# Fitting a nanobody to Arp2/3 complex subunit 3

The site on actin-related protein 2/3 complex subunit 3 poses a problem of mixed chemistry. Its helices and neighboring loops set acidic and basic side chains among aromatic and aliphatic ones, so a binder must cover nonpolar surface without stranding charges away from water. All structures and binding outcomes here come from computation, not from experiment.

Target sequence: MPAYHSTFLTEESADNRIVGNIVLLPIHSKFRGPAYTPEQEYDIVEEVLDLFRANSFFKNFDINGPADRLLIYGILFVSDCLSKLNKSVNYKEAVKVLNNLSLDSFSLPGDIGFPLNSYFQPPANRNEADLLRSYLQQFRQELADRLLSRIYAGDESTPSKYWLAFTKRRFMNTSL

Starting nanobody (VHH): EVQLVESGGGLVQAGGSLRLSCVASGITIYEDLLAWYRQPPGNERDWVATILRRYTNYADSVKGRFTVSRDNAKNTLYLQMNSLEPEDTATYYCWDGFDEIWGQGTLVTVSS

Co-folded model of the target and the binder:
Amino acid sequence: MPAYHSTFLTEESADNRIVGNIVLLPIHSKFRGPAYTPEQEYDIVEEVLDLFRANSFFKNFDINGPADRLLIYGILFVSDCLSKLNKSVNYKEAVKVLNNLSLDSFSLPGDIGFPLNSYFQPPANRNEADLLRSYLQQFRQELADRLLSRIYAGDESTPSKYWLAFTKRRFMNTSL
Amino acid sequence: EVQLVESGGGLVQAGGSLRLSCVASGITIYEDLLAWYRQPPGNERDWVATILRRYTNYADSVKGRFTVSRDNAKNTLYLQMNSLEPEDTATYYCWDGFDEIWGQGTLVTVSS
Repeated sequence: MPAYHSTFLTEESADNRIVGNIVLLPIHSKFRGPAYTPEQEYDIVEEVLDLFRANSFFKNFDINGPADRLLIYGILFVSDCLSKLNKSVNYKEAVKVLNNLSLDSFSLPGDIGFPLNSYFQPPANRNEADLLRSYLQQFRQELADRLLSRIYAGDESTPSKYWLAFTKRRFMNTSL
Repeated sequence: EVQLVESGGGLVQAGGSLRLSCVASGITIYEDLLAWYRQPPGNERDWVATILRRYTNYADSVKGRFTVSRDNAKNTLYLQMNSLEPEDTATYYCWDGFDEIWGQGTLVTVSS
């Protein structure tokens, strides 16, 4: 059974911004940041959320390109978000918790604390590092916002069991 | 109880087209991880295509020729197979990844 890879971009796409070996895919976003707006409705943020459950069982993931690296980062961030929630957290509380998490400081590829340095290349210079940090900040905020919508779609008082069931899975045996 | 029933297999000439169906019960196909696999004679099952919500993906050997789709109202998964080649001869299986359930399979034979 194959792992569930991103359907965006191959390494051969000339139009995409790449920092290290991560592609900065366009996203639909209400948050300020450097991401371009995609032409189509389906974006990498939706793909992360769609593939989260399916990929949560894999301890090994063969990376097919820079879009998979962004997918991996997104899945790990969603896992981190879910780890902050439990059945007693309502929507209002969850918004505060995940907003704080999305805005918290985080490591980049190349930093000692970054968990996937063996798979990710660091930014080449400070300008690229600043771009990547700004992009990932926007990406994290968009993921958190859309995740909240999925978790609480049916009931603002209680998070969906569908999502909380995967909090103990360790995608690629790591966490952000 | 989850059940998957494939149909639509048969004999077809090379270059032809065929559409397979997989009727599901006990699940909502939009919310479930569904896939097509095929088992050529004397070989292991090979992955063909996956669908989950708006995500679709295909094995390299079938990209551009095969299309996975579904009808949520009929709870039915489809595989449209175009430009068929003798190498596509196999028993085709529908698979539910979250429940780990297989259908019984439907035989496709592509003659030259």

Numbering runs sequentially along each chain and follows no antibody scheme. At the start, the binder's CDR2 lies against target Tyr42, Glu47, Asp50 and Leu51 and reaches the target's N-terminal loop. Binder Leu33, Trp47 and Trp95 also meet that loop. Each design is built on, and compared with, the best so far, called the incumbent.

## 1. Asp32Ile

Asp32Ile, in CDR1, ranks worse than the starting design. The aspartate has no persistent target contact, yet with isoleucine the binder cannot be placed reliably. No lost contact explains this, though a branched, nonpolar residue may disturb the loop's shape.

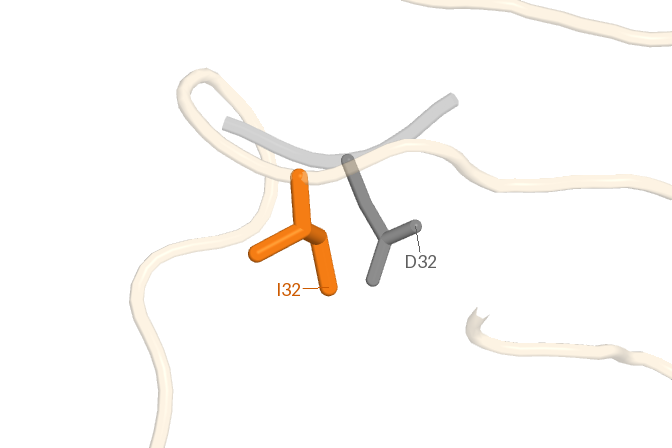
Asp32Ile, with the old side chain gray and the new one orange; target residues, blue in close-ups, are too distant to appear here. Throughout, dashed lines are the polar contacts of just the one model drawn; some don't hold up in repeat predictions, and the text doesn't count them.

## 2. Arg53Gly/Tyr55Arg

The CDR2 pair Arg53Gly/Tyr55Arg is computed to be unfavorable. In the incumbent, binder Arg53 rests on target Asp50, close to the like charge of target Arg150. Binder Tyr55 hydrogen-bonds to the target's His5 backbone and lies against its Thr7, Glu47 and Leu51. The mutant has no dependable binding mode, and either mutation could be responsible.

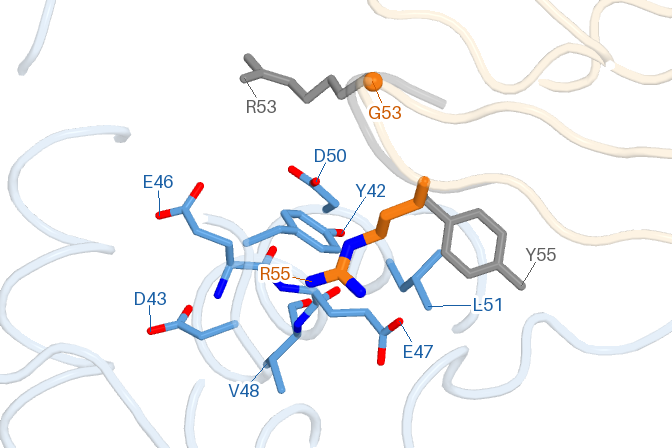
Tyr55Arg and Arg53Gly, overlaid on the earlier pose, near target Tyr42, Glu47, Asp50 and Leu51.

## 3. Glu31Pro

Glu31Pro is predicted to diminish binding. This CDR1 glutamate only grazes target Tyr162, but proline leaves the binder's placement uncertain. Proline removes a charge and a backbone NH and restricts the loop, any of which might matter.

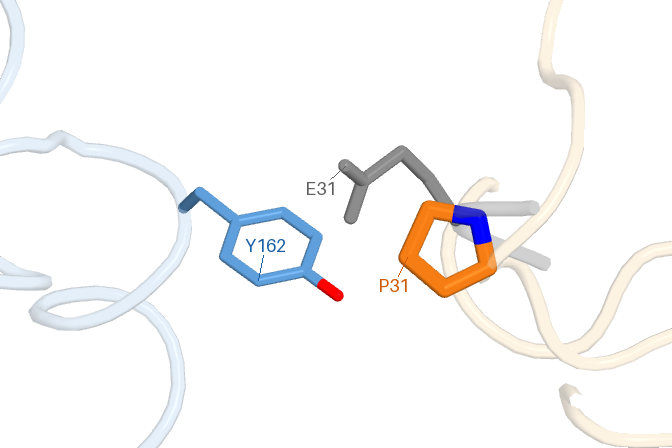
Glu31Pro beside target Tyr162.

## 4. Phe98Trp

Phe98Trp, in CDR3, ranks about level with the incumbent and is not kept. Both rings lie against target Arg53 and Ala54, and the larger indole also reaches target Phe57. The binder shifts, gaining contact with target Met1, while its Tyr55 swaps hydrogen-bond partners from target His5 to Tyr42. Gains and losses apparently cancel.

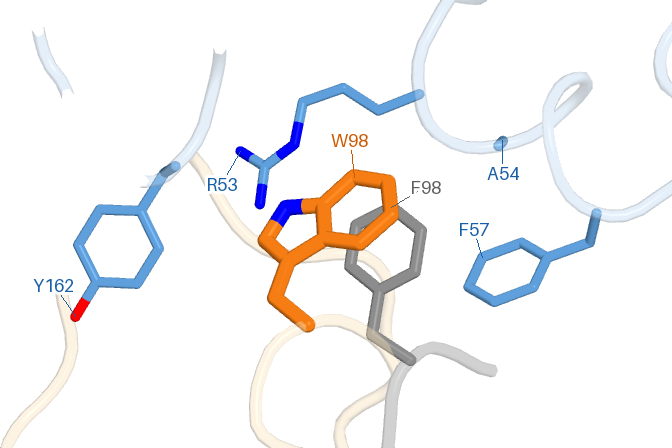
Phe98Trp with target Arg53, Ala54, Phe57 and Tyr162.

## 5. Leu52Val

Leu52Val is predicted to boost binding and gives a new incumbent. Leucine presses against target Asp50, whereas valine only brushes it and target Leu51. The shorter side chain may let CDR2 settle closer: the backbones of binder Arg54 and Tyr55 now hydrogen-bond to target Asp50.

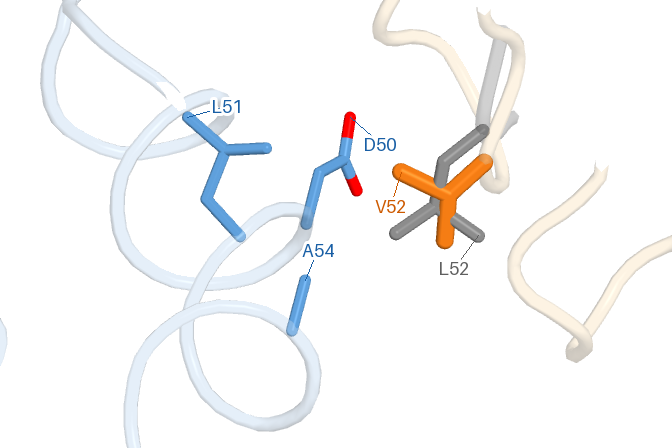
Leu52Val with target Asp50, Leu51 and Ala54.

## 6. Thr50Met/Val52Tyr/Phe98Gln

Thr50Met/Val52Tyr/Phe98Gln ranks far worse. In the incumbent, binder Thr50 sits against target Tyr4, binder Val52 skims the helix, and binder Phe98 covers target Arg53 and Ala54. No convincing complex emerges for the mutant. Crowding in CDR2 and loss of the CDR3 ring are both plausible causes.

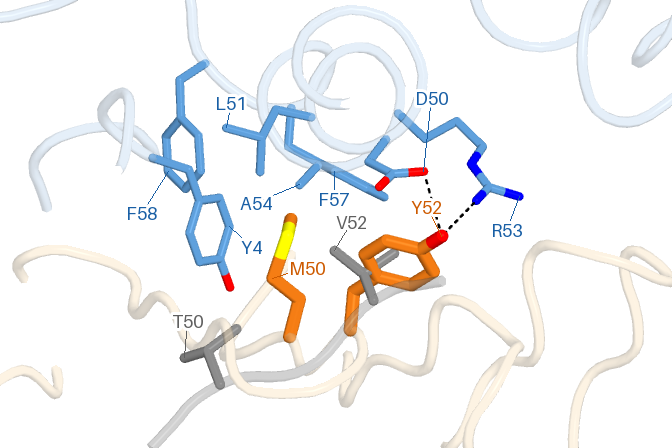
Val52Tyr and Thr50Met near target Tyr4, Asp50, Leu51 and Ala54.

## 7. Tyr55Arg/Gly97Gln

Together, Tyr55Arg/Gly97Gln are computed to be unfavorable. Gly97, in CDR3, has no stable contact to lose, whereas binder Tyr55 bridges the target's N-terminal loop and the helix carrying Glu47. The mutant's orientation is unresolved. Losing the ring may be the cause, but this design does not isolate it.

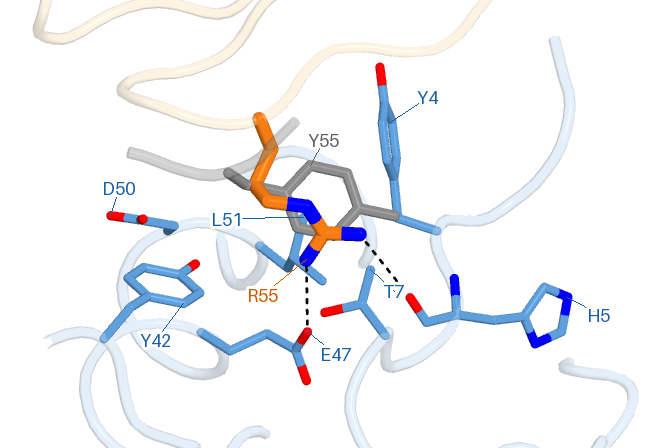
Tyr55Arg among target His5, Thr7, Glu47 and Leu51.

## 8. Tyr55Thr

Tyr55Thr is predicted to diminish binding sharply. Threonine keeps a hydroxyl but is probably too short to span target His5, Thr7, Glu47 and Leu51 as tyrosine does. The binder no longer docks reliably, which suggests that reach matters here.

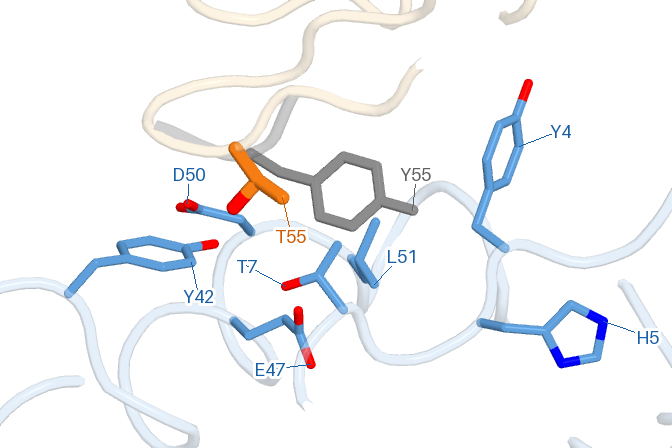
Tyr55Thr, overlaid on the earlier pose, with target His5, Thr7, Glu47 and Leu51.

## 9. Arg54Phe/Tyr55Glu

Arg54Phe/Tyr55Glu is computed to be strongly unfavorable. In the incumbent, binder Arg54 leans on target Tyr42 and forms a salt bridge with target Glu46. The mutations remove that positive charge and the neighboring tyrosine, and put a carboxylate where it would face target Glu47 and Asp50. Repulsion is a reasonable inference, although the mutant yields no trustworthy structure.

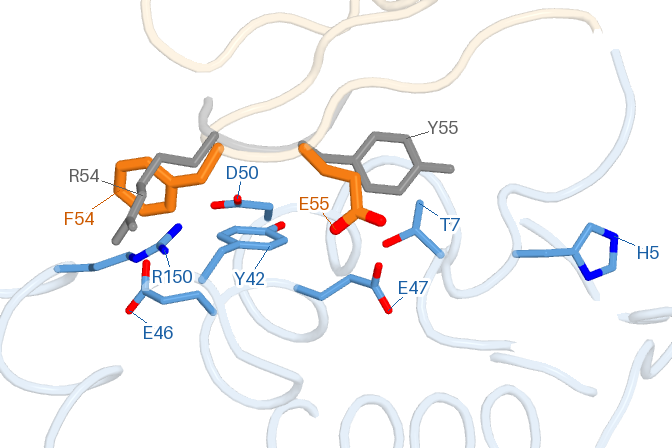
Tyr55Glu and Arg54Phe, overlaid on the earlier pose, near target Tyr42, Glu46, Glu47 and Asp50.

## 10. Ile27Val/Arg53Gly/Gly97Gln

Ile27Val/Arg53Gly/Gly97Gln ranks better, and all three mutations carry forward. Unlike glycine, binder Gln97 reaches target Tyr4 and Ala54, hydrogen-bonding to the former and to the backbone of the latter. Removing binder Arg53 sacrifices a salt bridge to target Asp50 but takes a positive charge away from target Arg150. Binder position 27 stays out of steady contact.

Elsewhere, binder Asp32 gains a salt bridge with target Arg53, while binder Arg54 loses its own with target Glu46. No single mutation can take the credit.

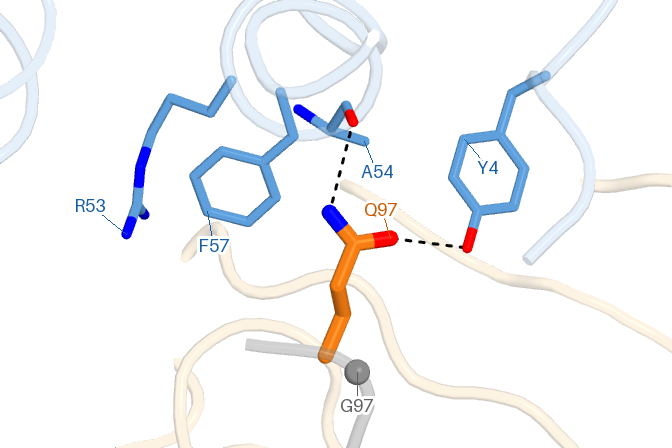
Gly97Gln with target Tyr4, Arg53, Ala54 and Phe57.

## 11. Tyr55Arg

On its own, Tyr55Arg ranks far worse than the new incumbent. Tyrosine still holds the target's His5 backbone and the adjacent helix, and with arginine the complex is poorly defined. A positive charge ought to suit target Glu47 and Asp50, but in this background it apparently cannot make up for the ring.

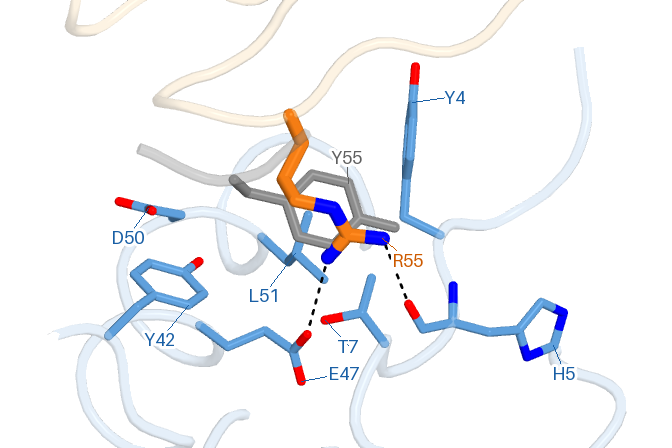
Tyr55Arg near target His5, Tyr42, Glu47 and Asp50.

## 12. Tyr55Arg/Gln97Gly/Phe98Ala

Tyr55Arg/Gln97Gly/Phe98Ala is predicted to diminish binding greatly. Besides the tyrosine, it removes the glutamine that holds target Tyr4 and Ala54 and the ring that touches target Arg53 and Phe166. The binder finds no clear seat. Since Tyr55Arg alone is already so costly, the price of trimming CDR3 cannot be read off.

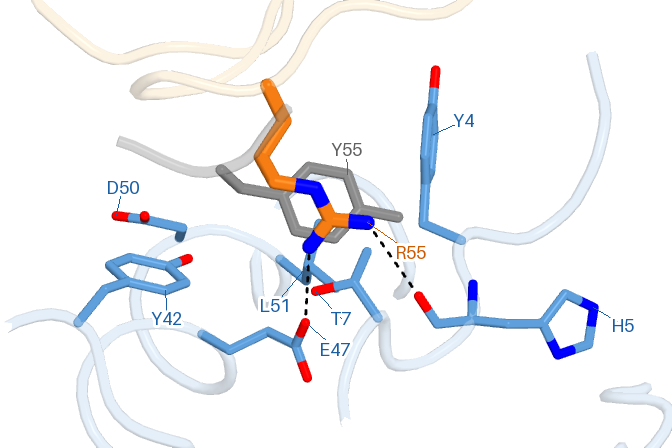
Tyr55Arg beside target Tyr4, Thr7, Glu47 and Leu51.

## 13. Thr28Asp/Tyr55Arg

Thr28Asp/Tyr55Arg is computed to be favorable and becomes the incumbent. The binder shifts, and its Arg55 keeps the hydrogen bond to the target's His5 backbone while adding a salt bridge to target Glu47. In CDR1, where threonine had no lasting contact, Asp28 lies against target Tyr162 and hydrogen-bonds to it through its own backbone. Binder Glu31 gains a salt bridge with target Arg150 and contact with target Trp163, while binder Asp32 gives up its bridge to target Arg53.

Only Thr28Asp separates this from design 11, so it is what makes arginine workable, perhaps by securing CDR1 in the shifted pose. Whether Arg55 beats tyrosine alongside Asp28 is untested.

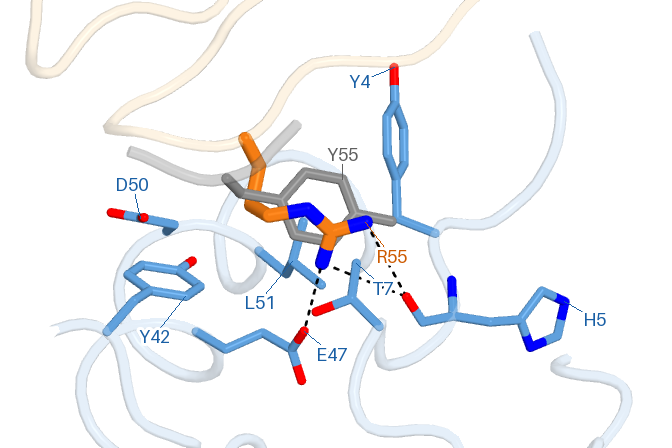
Tyr55Arg with target His5, Thr7, Tyr42 and Glu47.

## 14. Asn57Asp

Asn57Asp, in CDR2, is predicted to boost binding and is retained. The two side chains have nearly the same shape, and both touch target Tyr4. Binder Leu33 regains that tyrosine, and binder Trp95 takes over target Met1 from binder Trp47 and Thr50. This repacking may help, but the contacts show no direct role for the new charge.

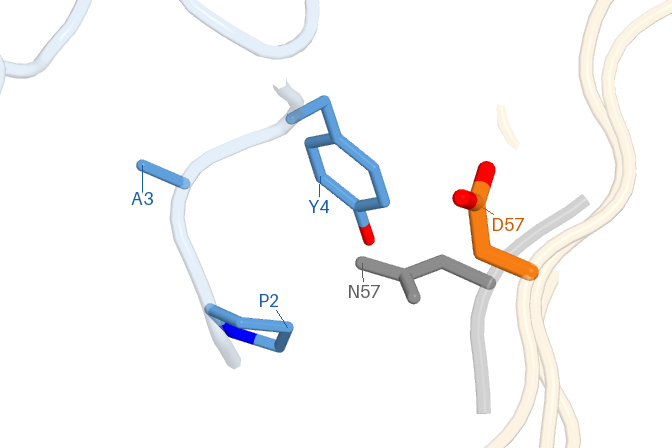
Asn57Asp beside target Pro2, Ala3 and Tyr4.

## 15. Tyr30Lys/Thr56Leu/Asp99Asn

With Tyr30Lys/Thr56Leu/Asp99Asn, one mutation in each CDR, the design ranks far worse. Binder Tyr30 only skirts target Glu46, Asp50 and Arg150. The lysine holds no steady contact, nor do binder positions 56 and 99 before or after. The damage looks indirect: binder Asp28 lets go of target Tyr162, and binder Glu31 loses its salt bridge to target Arg150. Which mutation unsettles CDR1 is unclear.

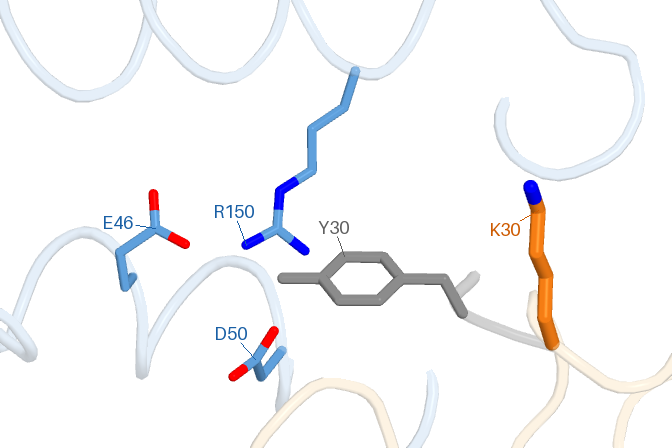
Tyr30Lys near target Glu46, Asp50 and Arg150.

## 16. Asp28Met/Glu31His/Arg54His

Asp28Met/Glu31His/Arg54His is computed to be highly unfavorable. In the incumbent, binder Asp28 and Glu31 both meet target Tyr162, and the glutamate also pairs with target Arg150 and hydrogen-bonds to target Trp163. Binder Arg54 lies along target Tyr42. The mutant cannot be positioned with any certainty. Losing the CDR1 carboxylates is a likely cause, though Arg54His may contribute.

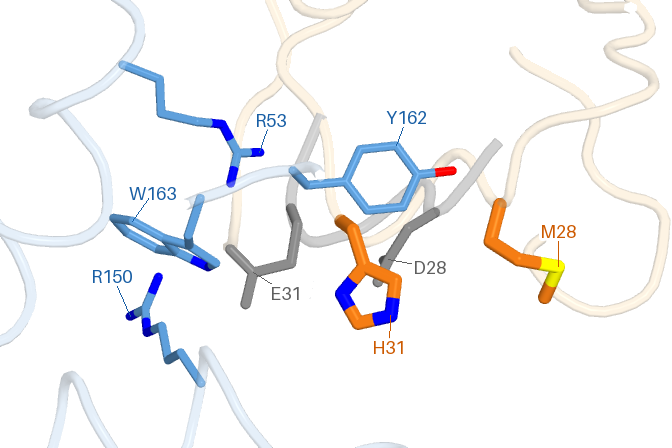
Glu31His and Asp28Met with target Arg53, Arg150, Tyr162 and Trp163.

## The best design and what the target favors

Design 14 is the best overall and ranks far better than the start. It carries Ile27Val/Thr28Asp/Leu52Val/Arg53Gly/Tyr55Arg/Asn57Asp/Gly97Gln.

Final sequence: EVQLVESGGGLVQAGGSLRLSCVASGVDIYEDLLAWYRQPPGNERDWVATIVGRRTDYADSVKGRFTVSRDNAKNTLYLQMNSLEPEDTATYYCWDQFDEIWGQGTLVTVSS

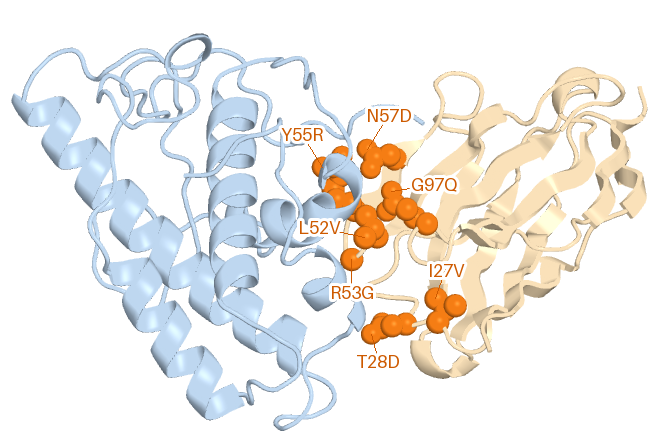
The final complex, with the target pale blue, the binder pale orange and side chains that differ from the start as orange spheres.

The predictions favor an acidic CDR1, with Asp28 and Asp32 against target Tyr162 and Glu31 engaging target Arg150 and Trp163. In CDR2 they favor a compact Val52 beside target Asp50, Arg54 along target Tyr42, and Thr50 and Asp57 at target Tyr4. Binder position 55 calls for enough length to reach the target's His5 backbone: tyrosine, or arginine paired with target Glu47, which succeeds here only alongside Asp28.

Nonpolar contacts complete the modelled interface. Binder Leu33, Tyr37, Trp47 and Trp95 cover the target's N-terminal residues, binder Gln97 ends up against target Phe57, and the ring of binder Phe98 meets target Lys161, Tyr162, Ala165 and Phe166.

The predictions disfavor proline at binder position 31, isoleucine at 32 and threonine at 55. Less certainly, because the mutations come in groups, they also disfavor bulk at 50 and 52, an acid at 55, loss of the ring at 98, and changes that pull CDR1 away from target Arg150 and Tyr162.